# Mutating a minibinder against a Roadblock/LAMTOR2 domain

The target is a Roadblock/LAMTOR2 domain-containing protein from Desulfoluna.

Target sequence: MTTILDFIKIARIKGVDSYCLVAADGRRMAGNTTHADAFCGDLARLARESAKATEDTSFDPPESLSIRGPETSLIIIPVGGYTLGITTAAETPEGPLINDVQAFLRRIRHQHTVSQKS

Starting minibinder sequence: SDSNTKTITLTIRWTKDGVEVEEEVEVEAEVDPETGRATLKGSFEDPDGKVKALEVEVEIVQTPDESFTVLRLRIKKN

Predicted complex (target, then binder):
Amino acid sequence: MTTILDFIKIARIKGVDSYCLVAADGRRMAGNTTHADAFCGDLARLARESAKATEDTSFDPPESLSIRGPETSLIIIPVGGYTLGITTAAETPEGPLINDVQAFLRRIRHQHTVSQKS
Amino acid sequence: SDSNTKTITLTIRWTKDGVEVEEEVEVEAEVDPETGRATLKGSFEDPDGKVKALEVEVEIVQTPDESFTVLRLRIKKN
Repeated sequence: MTTILDFIKIARIKGVDSYCLVAADGRRMAGNTTHADAFCGDLARLARESAKATEDTSFDPPESLSIRGPETSLIIIPVGGYTLGITTAAETPEGPLINDVQAFLRRIRHQHTVSQKS
Repeated sequence: SDSNTKTITLTIRWTKDGVEVEEEVEVEAEVDPETGRATLKGSFEDPDGKVKALEVEVEIVQTPDESFTVLRLRIKKN
């Protein structure tokens, strides 16, 4: 059983137009992006910069970052040592979408990732 | 009156005291008419005051269909 097969199910979540999963070094691990080929490398930079920026604050590292444009929103979610990028239509309610994605990620992390980490 | 100005929303979600917190900044970005590039800047206050702010800077390029691609993202403490 591989974690990548679980991530393919992200494309089935209502509101997800495309997704891209990247490793810490920026390599694409999974995805079905048609609009997002250029942003995969930027996702890895986001994960590193976000974690660094919060080290001395009252916040944990950001659980998500979104950039909402006139037509399309980009949502970026750190996942352990990986980074998940999602695109959606700008009119999609982001709160419910992010909650659904994070609930899915918590479920697969409980089953797979938590058993590997201290 | 500047037709090169676009409104972009930058939103960050954190966990604070076990509760998810969402903060957003609406930014008017001036898009370079020759390259389609813009730089967005947002500032998010730390509620406990350990730092003055988290500064977020995003460079984007906007395509003719009004979507965009992220060119650079930087987050730093201030």

Effects on binding are judged from predicted complexes, so every structure and outcome here is computed, not measured.

## 1. L54K and T63D

How does binding shift, if at all, with L54K and T63D? It is predicted to shift downward, and the starting design remains the current lead.

Both mutations lie in binder strand 4, where L54 rests against target A53 and T63 has no stable partner. The candidate cannot be placed reliably on the target, so its contacts are unknown. A charged lysine may suit that nonpolar spot poorly, but the aspartate could also contribute.

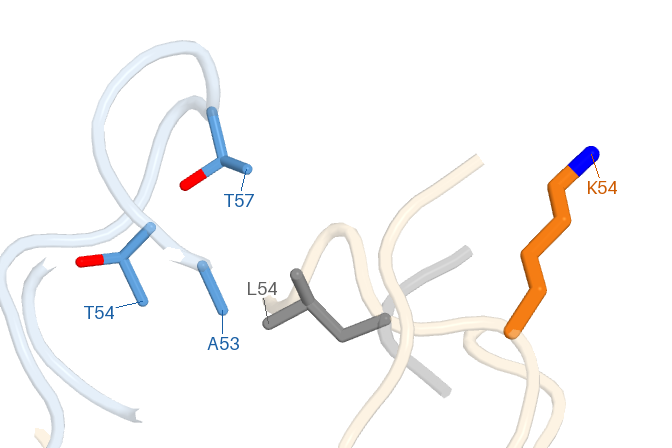
L54K laid onto the earlier pose near target A53, T54 and T57, with the old side chain gray, the new one orange and target residues blue. Each close-up shows one of several predicted models, with close polar atoms joined by dashes; a bond that most other predictions lack is treated as absent in the text.

## 2. T9I and E23D

What would you expect T9I and E23D to do to binding strength? They are predicted to increase it, and both carry forward.

In binder strand 1, I9 keeps the threonine's backbone hydrogen bond and packing with target R68, which binder I8 now also touches. Position 23 in strand 2 makes no lasting target contact in either form. Isoleucine favors β-strands and may suit the arginine's hydrocarbon stem, although neither mutation is tested alone.

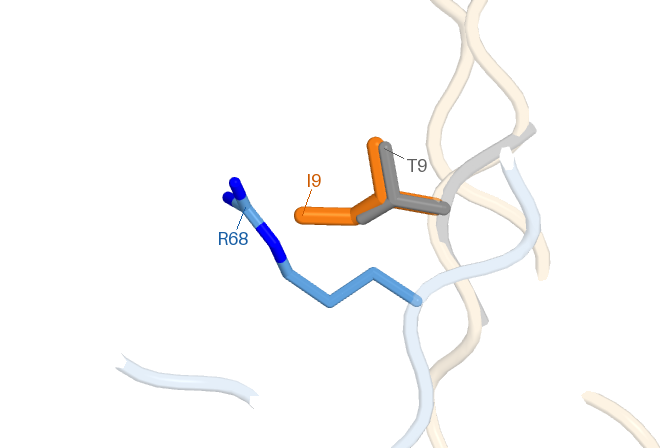
T9I beside target R68.

## 3. L54H and L73A

Should you worry that L54H and L73A might wreck binding? Yes, it is predicted to worsen greatly, and neither is kept.

In the current lead, binder L54 touches target F59, while L73 in strand 5 nestles against target L46 and L65. No dependable binding arrangement emerges for the candidate. A more polar histidine and a much shorter alanine plausibly weaken both hydrophobic patches, but their shares of the loss are unknown.

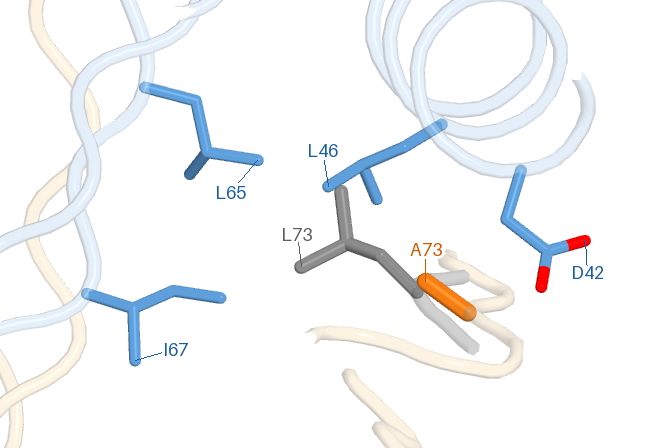
L73A with target D42, L46, L65 and I67.

## 4. E66G

Can E66G be regarded as beneficial for engaging the target? No, it is modelled as detrimental and is set aside.

Binder E66, in strand 5, sits near the similarly charged target E71. Glycine removes that repulsion and only grazes E71, but nearby binder F68 trades target I67 and L74 for P70. The flexibility of glycine may unsettle this strand's packing enough to outweigh the electrostatic relief.

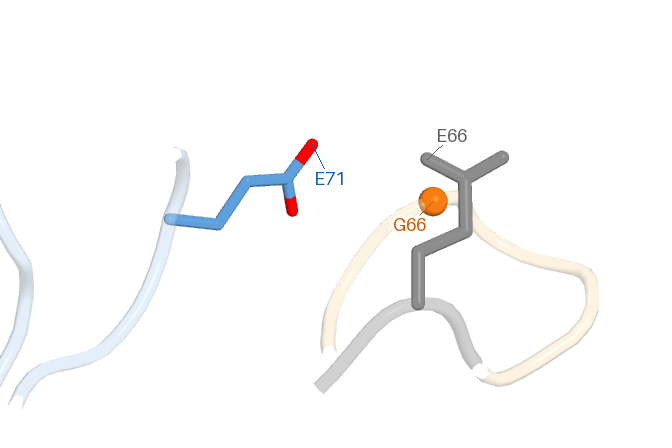
E66G beside target E71.

## 5. D46N

Is D46N an upgrade over the current lead? No, it is a large predicted downgrade, so D46 stays.

This binder loop residue hydrogen-bonds to target S58 and leans against target F59. Asparagine holds neither contact, and neighboring binder D48 and K50 lose their packing against the target's T57–S58 stretch. Since the two side chains are nearly the same size, the likely explanation is that the charged carboxylate, a stronger hydrogen-bond acceptor, anchors the loop better.

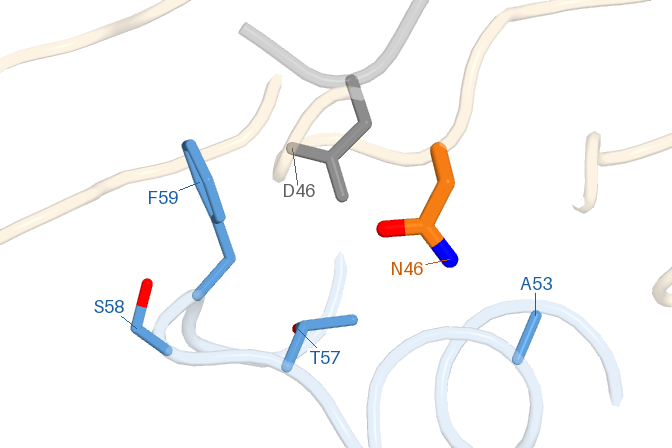
D46N with target A53, T57, S58 and F59.

## 6. K16Y and R72E

Where does the candidate with K16Y and R72E stand relative to the current lead? It falls behind in predicted binding and is dropped.

Y16 in binder strand 1 settles against target S58, which the lysine only skims. In strand 5, R72E turns a repulsion with target R45 into a salt bridge. Both look helpful locally, yet binder K77 loses its salt bridge to target D56 and binder I8 leaves target R68. Such losses elsewhere may outweigh the gains.

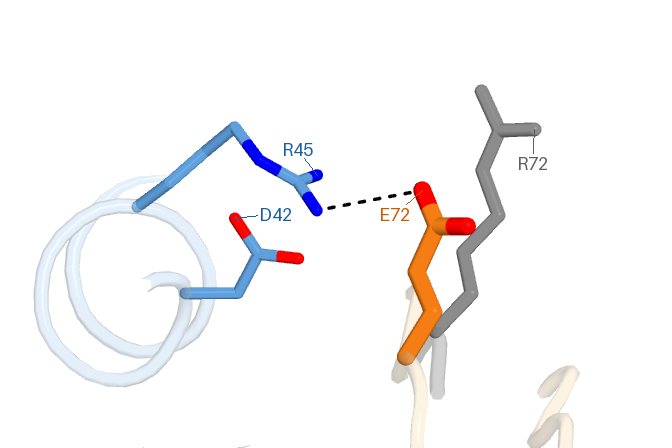
R72E near target D42 and R45.

## 7. K50E and E66G

Which way, if any, does binding move with K50E and E66G? It moves downward in the prediction, leaving the current lead in place.

In the binder loop, E50 keeps the lysine's contacts with target T57 and S58 and adds hydrogen bonds to S58. Binder D46, however, loses its own bond to that serine, so the acids may compete for one partner. Because E66G is unfavorable alone, the decline cannot be pinned on K50E.

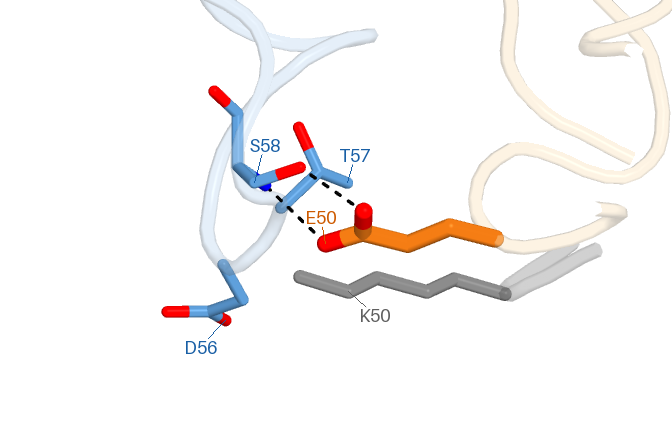
K50E with target D56, T57 and S58.

## 8. F44L and L71M

What are F44L and L71M likely to do to binding strength? They are expected to weaken it sharply, and both are discarded.

In binder strand 3, F44 brushes target F59, a contact that leucine loses. In strand 5, L71 hardly reaches target D42, whereas M71 extends to target L46, L65 and I67. Binder L10 meanwhile switches from target I67 to L65. Methionine may be crowding an occupied patch, or losing the aromatic ring may disturb the binder's own packing.

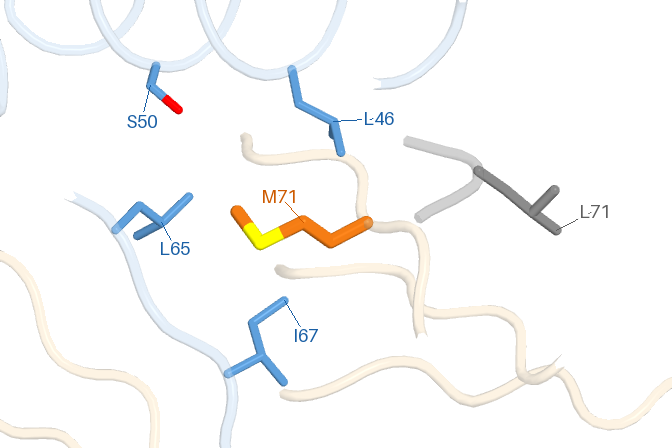
L71M near target L46, S50, L65 and I67, with the old binder laid onto the new pose.

## 9. I8F

Is there reason to fear that I8F harms binding? No, it is predicted to enhance it, and F8 joins I9 and D23 in the current lead.

In binder strand 1, I8 touches target R68, while phenylalanine lies against target G69 and P70 in the adjoining loop. A flat ring is a plausible match for the exposed backbone of glycine and the ring of proline. Binder V70 also gains contact with target L74.

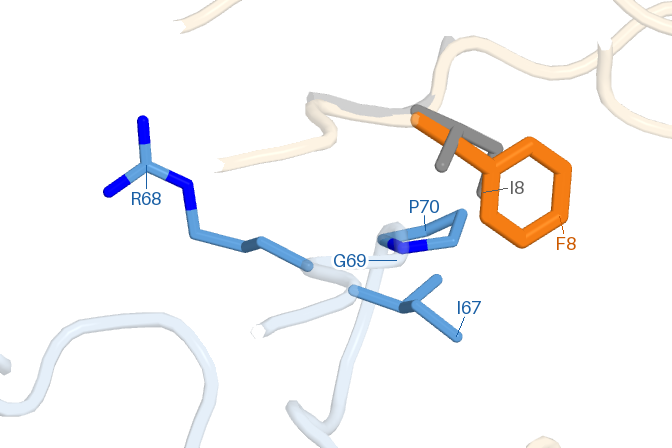
I8F with target I67, R68, G69 and P70.

## 10. L54M

Does L54M benefit engagement of the target? No, it is computed to be about neutral, so L54 stays.

Leucine in binder strand 4 touches target A53, T54 and F59. Methionine retains only A53, but binder K16 and V21 pick up contacts with target F59, which may compensate. The position appears to tolerate another hydrophobic side chain of similar size.

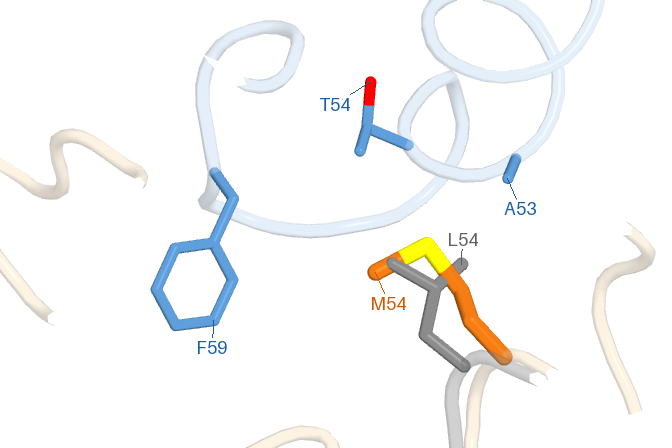
L54M with target A53, T54 and F59.

## 11. F68T

Does F68T count as an upgrade for binding? No, it is a predicted downgrade and is not kept.

F68 in binder strand 5 covers the hydrophobic target residues I67 and L74. The smaller, more polar threonine finds no consistent partner. The binder also shifts on the target, and its D46 loses the hydrogen bond to target S58. This suggests that the ring helps seat the binder as a whole.

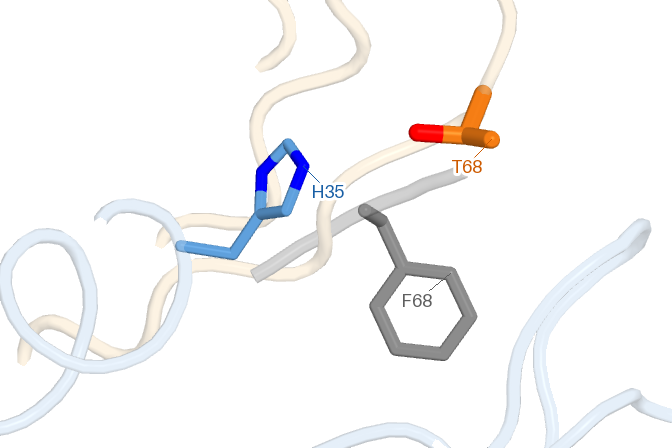
F68T near target H35, with the old binder laid onto the new pose.

## 12. T11V and W14I

Where do T11V and W14I leave the binder relative to the current lead? They leave it far behind in predicted binding, and neither carries forward.

Both lie in binder strand 1. V11 preserves the backbone pairing with target S66 and adds packing there. I14 still touches target F59, as tryptophan does, and also reaches target P62. These contacts do not explain so large a drop. Losing the broad indole ring is a possible cause, but T11V cannot be cleared.

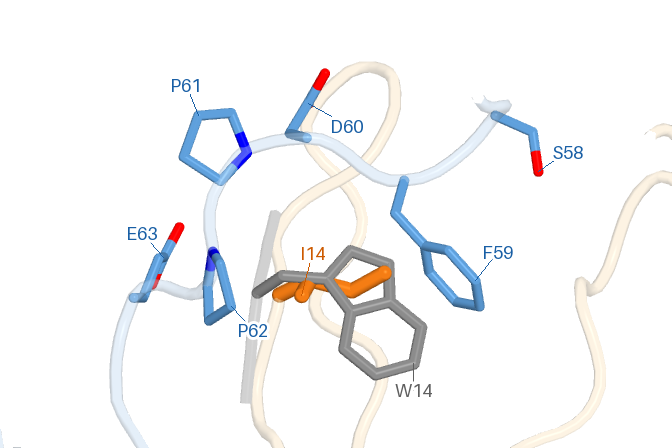
W14I beside the target stretch from S58 to E63.

## 13. R13Y and D65S

Should R13Y and D65S raise concern about binding? Yes, it is predicted to worsen, so the current lead stands.

In binder strand 1, Y13 keeps the arginine's backbone bonds to target E63 and S64 and its contact with I98, and it hydrogen-bonds to target E94. Binder loop position 65 has no regular target partner before or after. The binder shifts, however, parting its D46 from target S58 and its L54 from target F59. That movement may explain the loss, whichever mutation causes it.

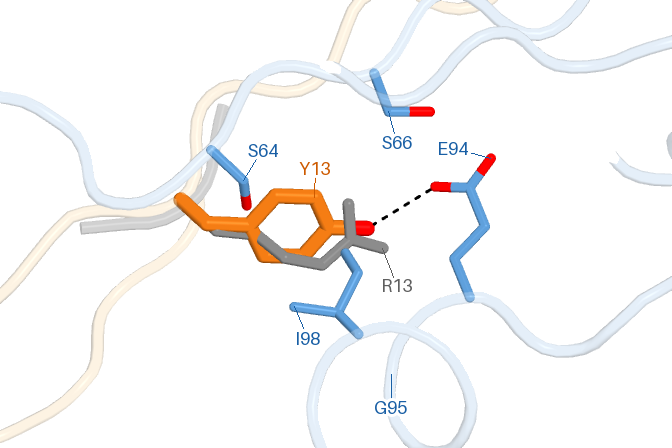
R13Y with target S64, S66, E94, G95 and I98.

## 14. E20H and E66G

What effect on binding strength would you expect from E20H and E66G? They are predicted to strengthen it, and both enter the current lead.

In binder strand 2, E20 faces the like charge of target E63, whereas histidine lies against that residue and hydrogen-bonds to it. Binder G66 gives up both packing and repulsion with target E71. Binder W14 also gains a hydrogen bond to the backbone of target S58. Since E66G alone hurts an earlier lead, H20 is the likelier source of the gain, but it is never tested separately.

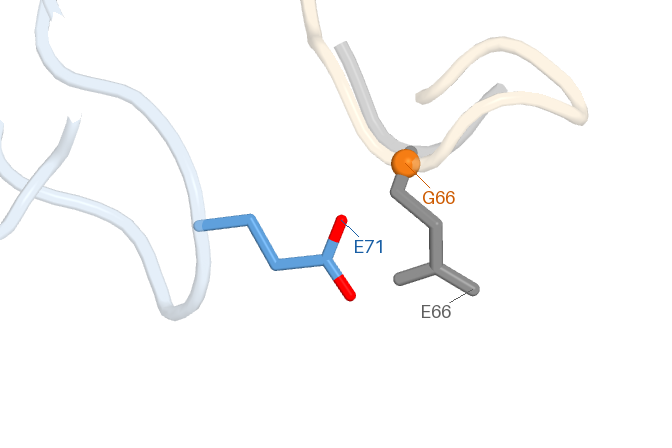
E66G next to target E71.

## 15. D46M and L73E

Can D46M and L73E be considered helpful for engaging the target? No, the pair is predicted to be detrimental and is dropped.

In the binder loop, M46 touches target T57 and F59 but loses the aspartate's hydrogen bonds to target S58. In strand 5, E73 keeps contact with target L46 and bonds to its backbone, yet leaves target L65 for R45 and E49. One mutation removes a polar anchor and the other brings charge to a hydrophobic patch, so either could be responsible.

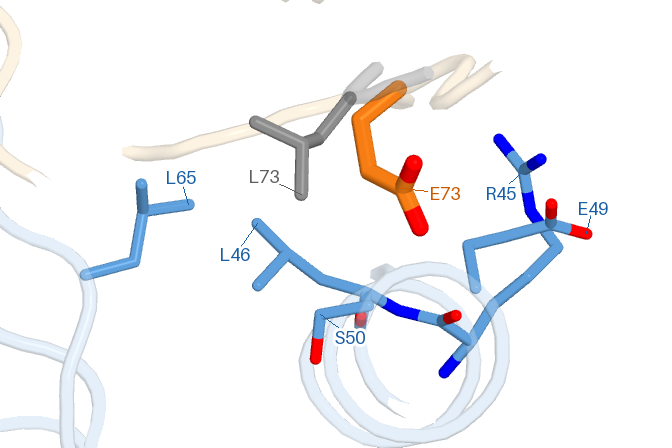
L73E with target R45, L46, E49, S50 and L65.

## 16. L10F and T15K

Are L10F and T15K an upgrade over the current lead? No, they are a severe downgrade in modelled binding, and neither is retained.

In binder strand 1, F10 meets target I67 as leucine does. K15 exchanges the threonine's hydrogen bond to target E63 for a backbone bond to target D60 and packing against both. Binder R13 and W14 lose hydrogen bonds to target S66 and S58, respectively. The bulkier side chains may disturb how the strand sits, although their effects cannot be separated.

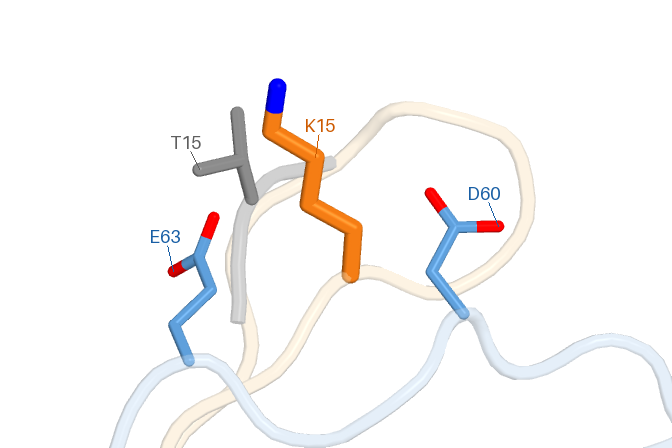
T15K near target D60 and E63.

## 17. W14A and E45L

How does the candidate with W14A and E45L compare with the current lead? It is predicted to trail far behind and is set aside.

Binder W14 lies against target S58 and F59 and bonds to the S58 backbone, while alanine only skims that loop. Binder K50 and V51 also lose hold of target T57. Position 45 in strand 3 grazes target F59 in either form. Losing tryptophan is the more plausible cause, consistent with candidate 12, though both cases include a second mutation.

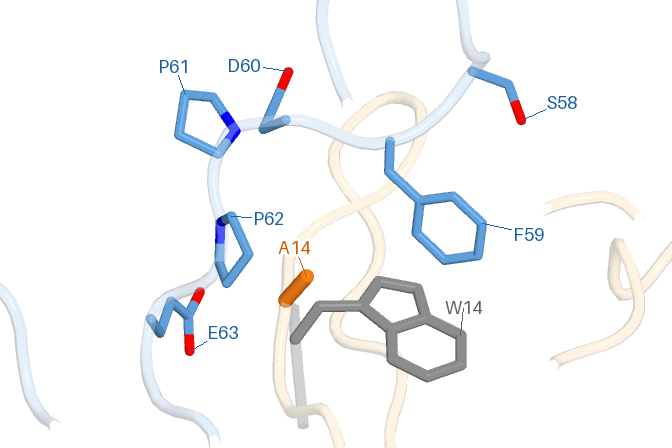
W14A beside the target stretch from S58 to E63.

## 18. D48E and L73F

Where do D48E and L73F place the binder relative to the current lead? They place it about level in predicted binding, so the lead is unchanged.

In the binder loop, E48 keeps its backbone hydrogen bond to target S58 but loses the side-chain one. F73 preserves the leucine's packing with target L46 and L65, and its backbone bonds to target R45. Both mutations conserve the original chemistry and seem tolerated, although opposing effects could cancel.

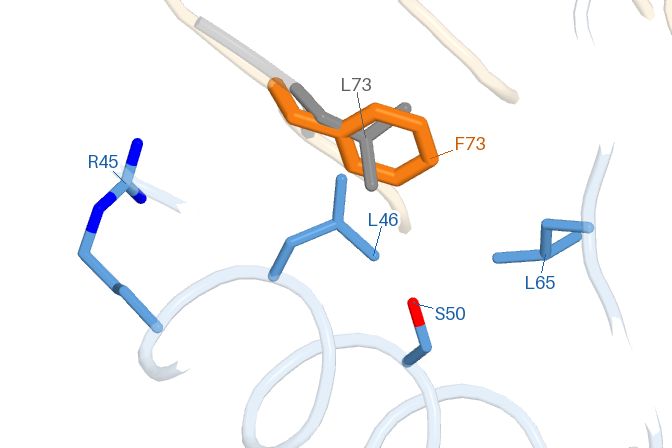
L73F with target R45, L46, S50 and L65.

## What this target wants from a binder

The best design is candidate 14, which carries I8F, T9I, E20H, E23D and E66G. It is predicted to bind far better than the start, with a confidently modelled interface.

Final sequence: SDSNTKTFILTIRWTKDGVHVEDEVEVEAEVDPETGRATLKGSFEDPDGKVKALEVEVEIVQTPDGSFTVLRLRIKKN

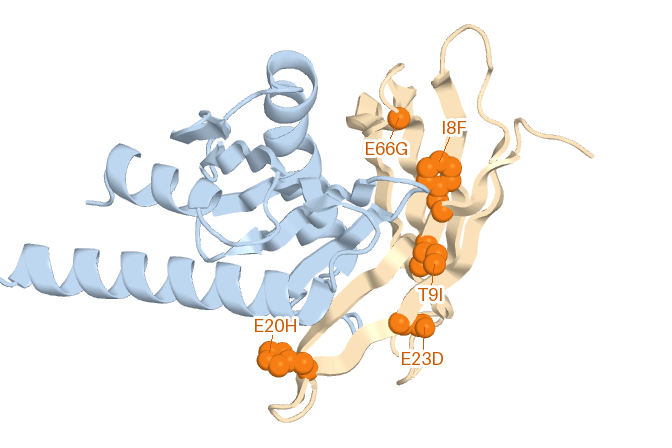
The final complex, with the target pale blue, the binder pale orange and side chains that differ from the start as orange spheres.

The predictions favor a binder strand whose backbone, at positions 9, 11 and 13, pairs with target E63 to R68. They favor an aromatic ring at binder position 8, against target G69, and probably tryptophan at 14, against target S58 and F59. Near target E63, the hydrogen-bonding binder residues T15 and H20 appear suitable.

In the binder loop, aspartate at 46 is favored for holding target S58, and even asparagine is a poor substitute. Hydrophobic side chains suit the other main sites: phenylalanine at 68 over target I67 and L74, leucine or perhaps phenylalanine at 73 over target L46 and L65, and leucine or methionine at 54 near target A53.

The predictions argue against replacing binder D46, shrinking F68 or introducing G66 alone. With less certainty, because the mutations come in pairs, they also disfavor shrinking W14, putting polar residues at 54, and placing a small or charged residue at 73. An added salt bridge or hydrogen bond does not ensure better predicted binding when established contacts are lost along with it.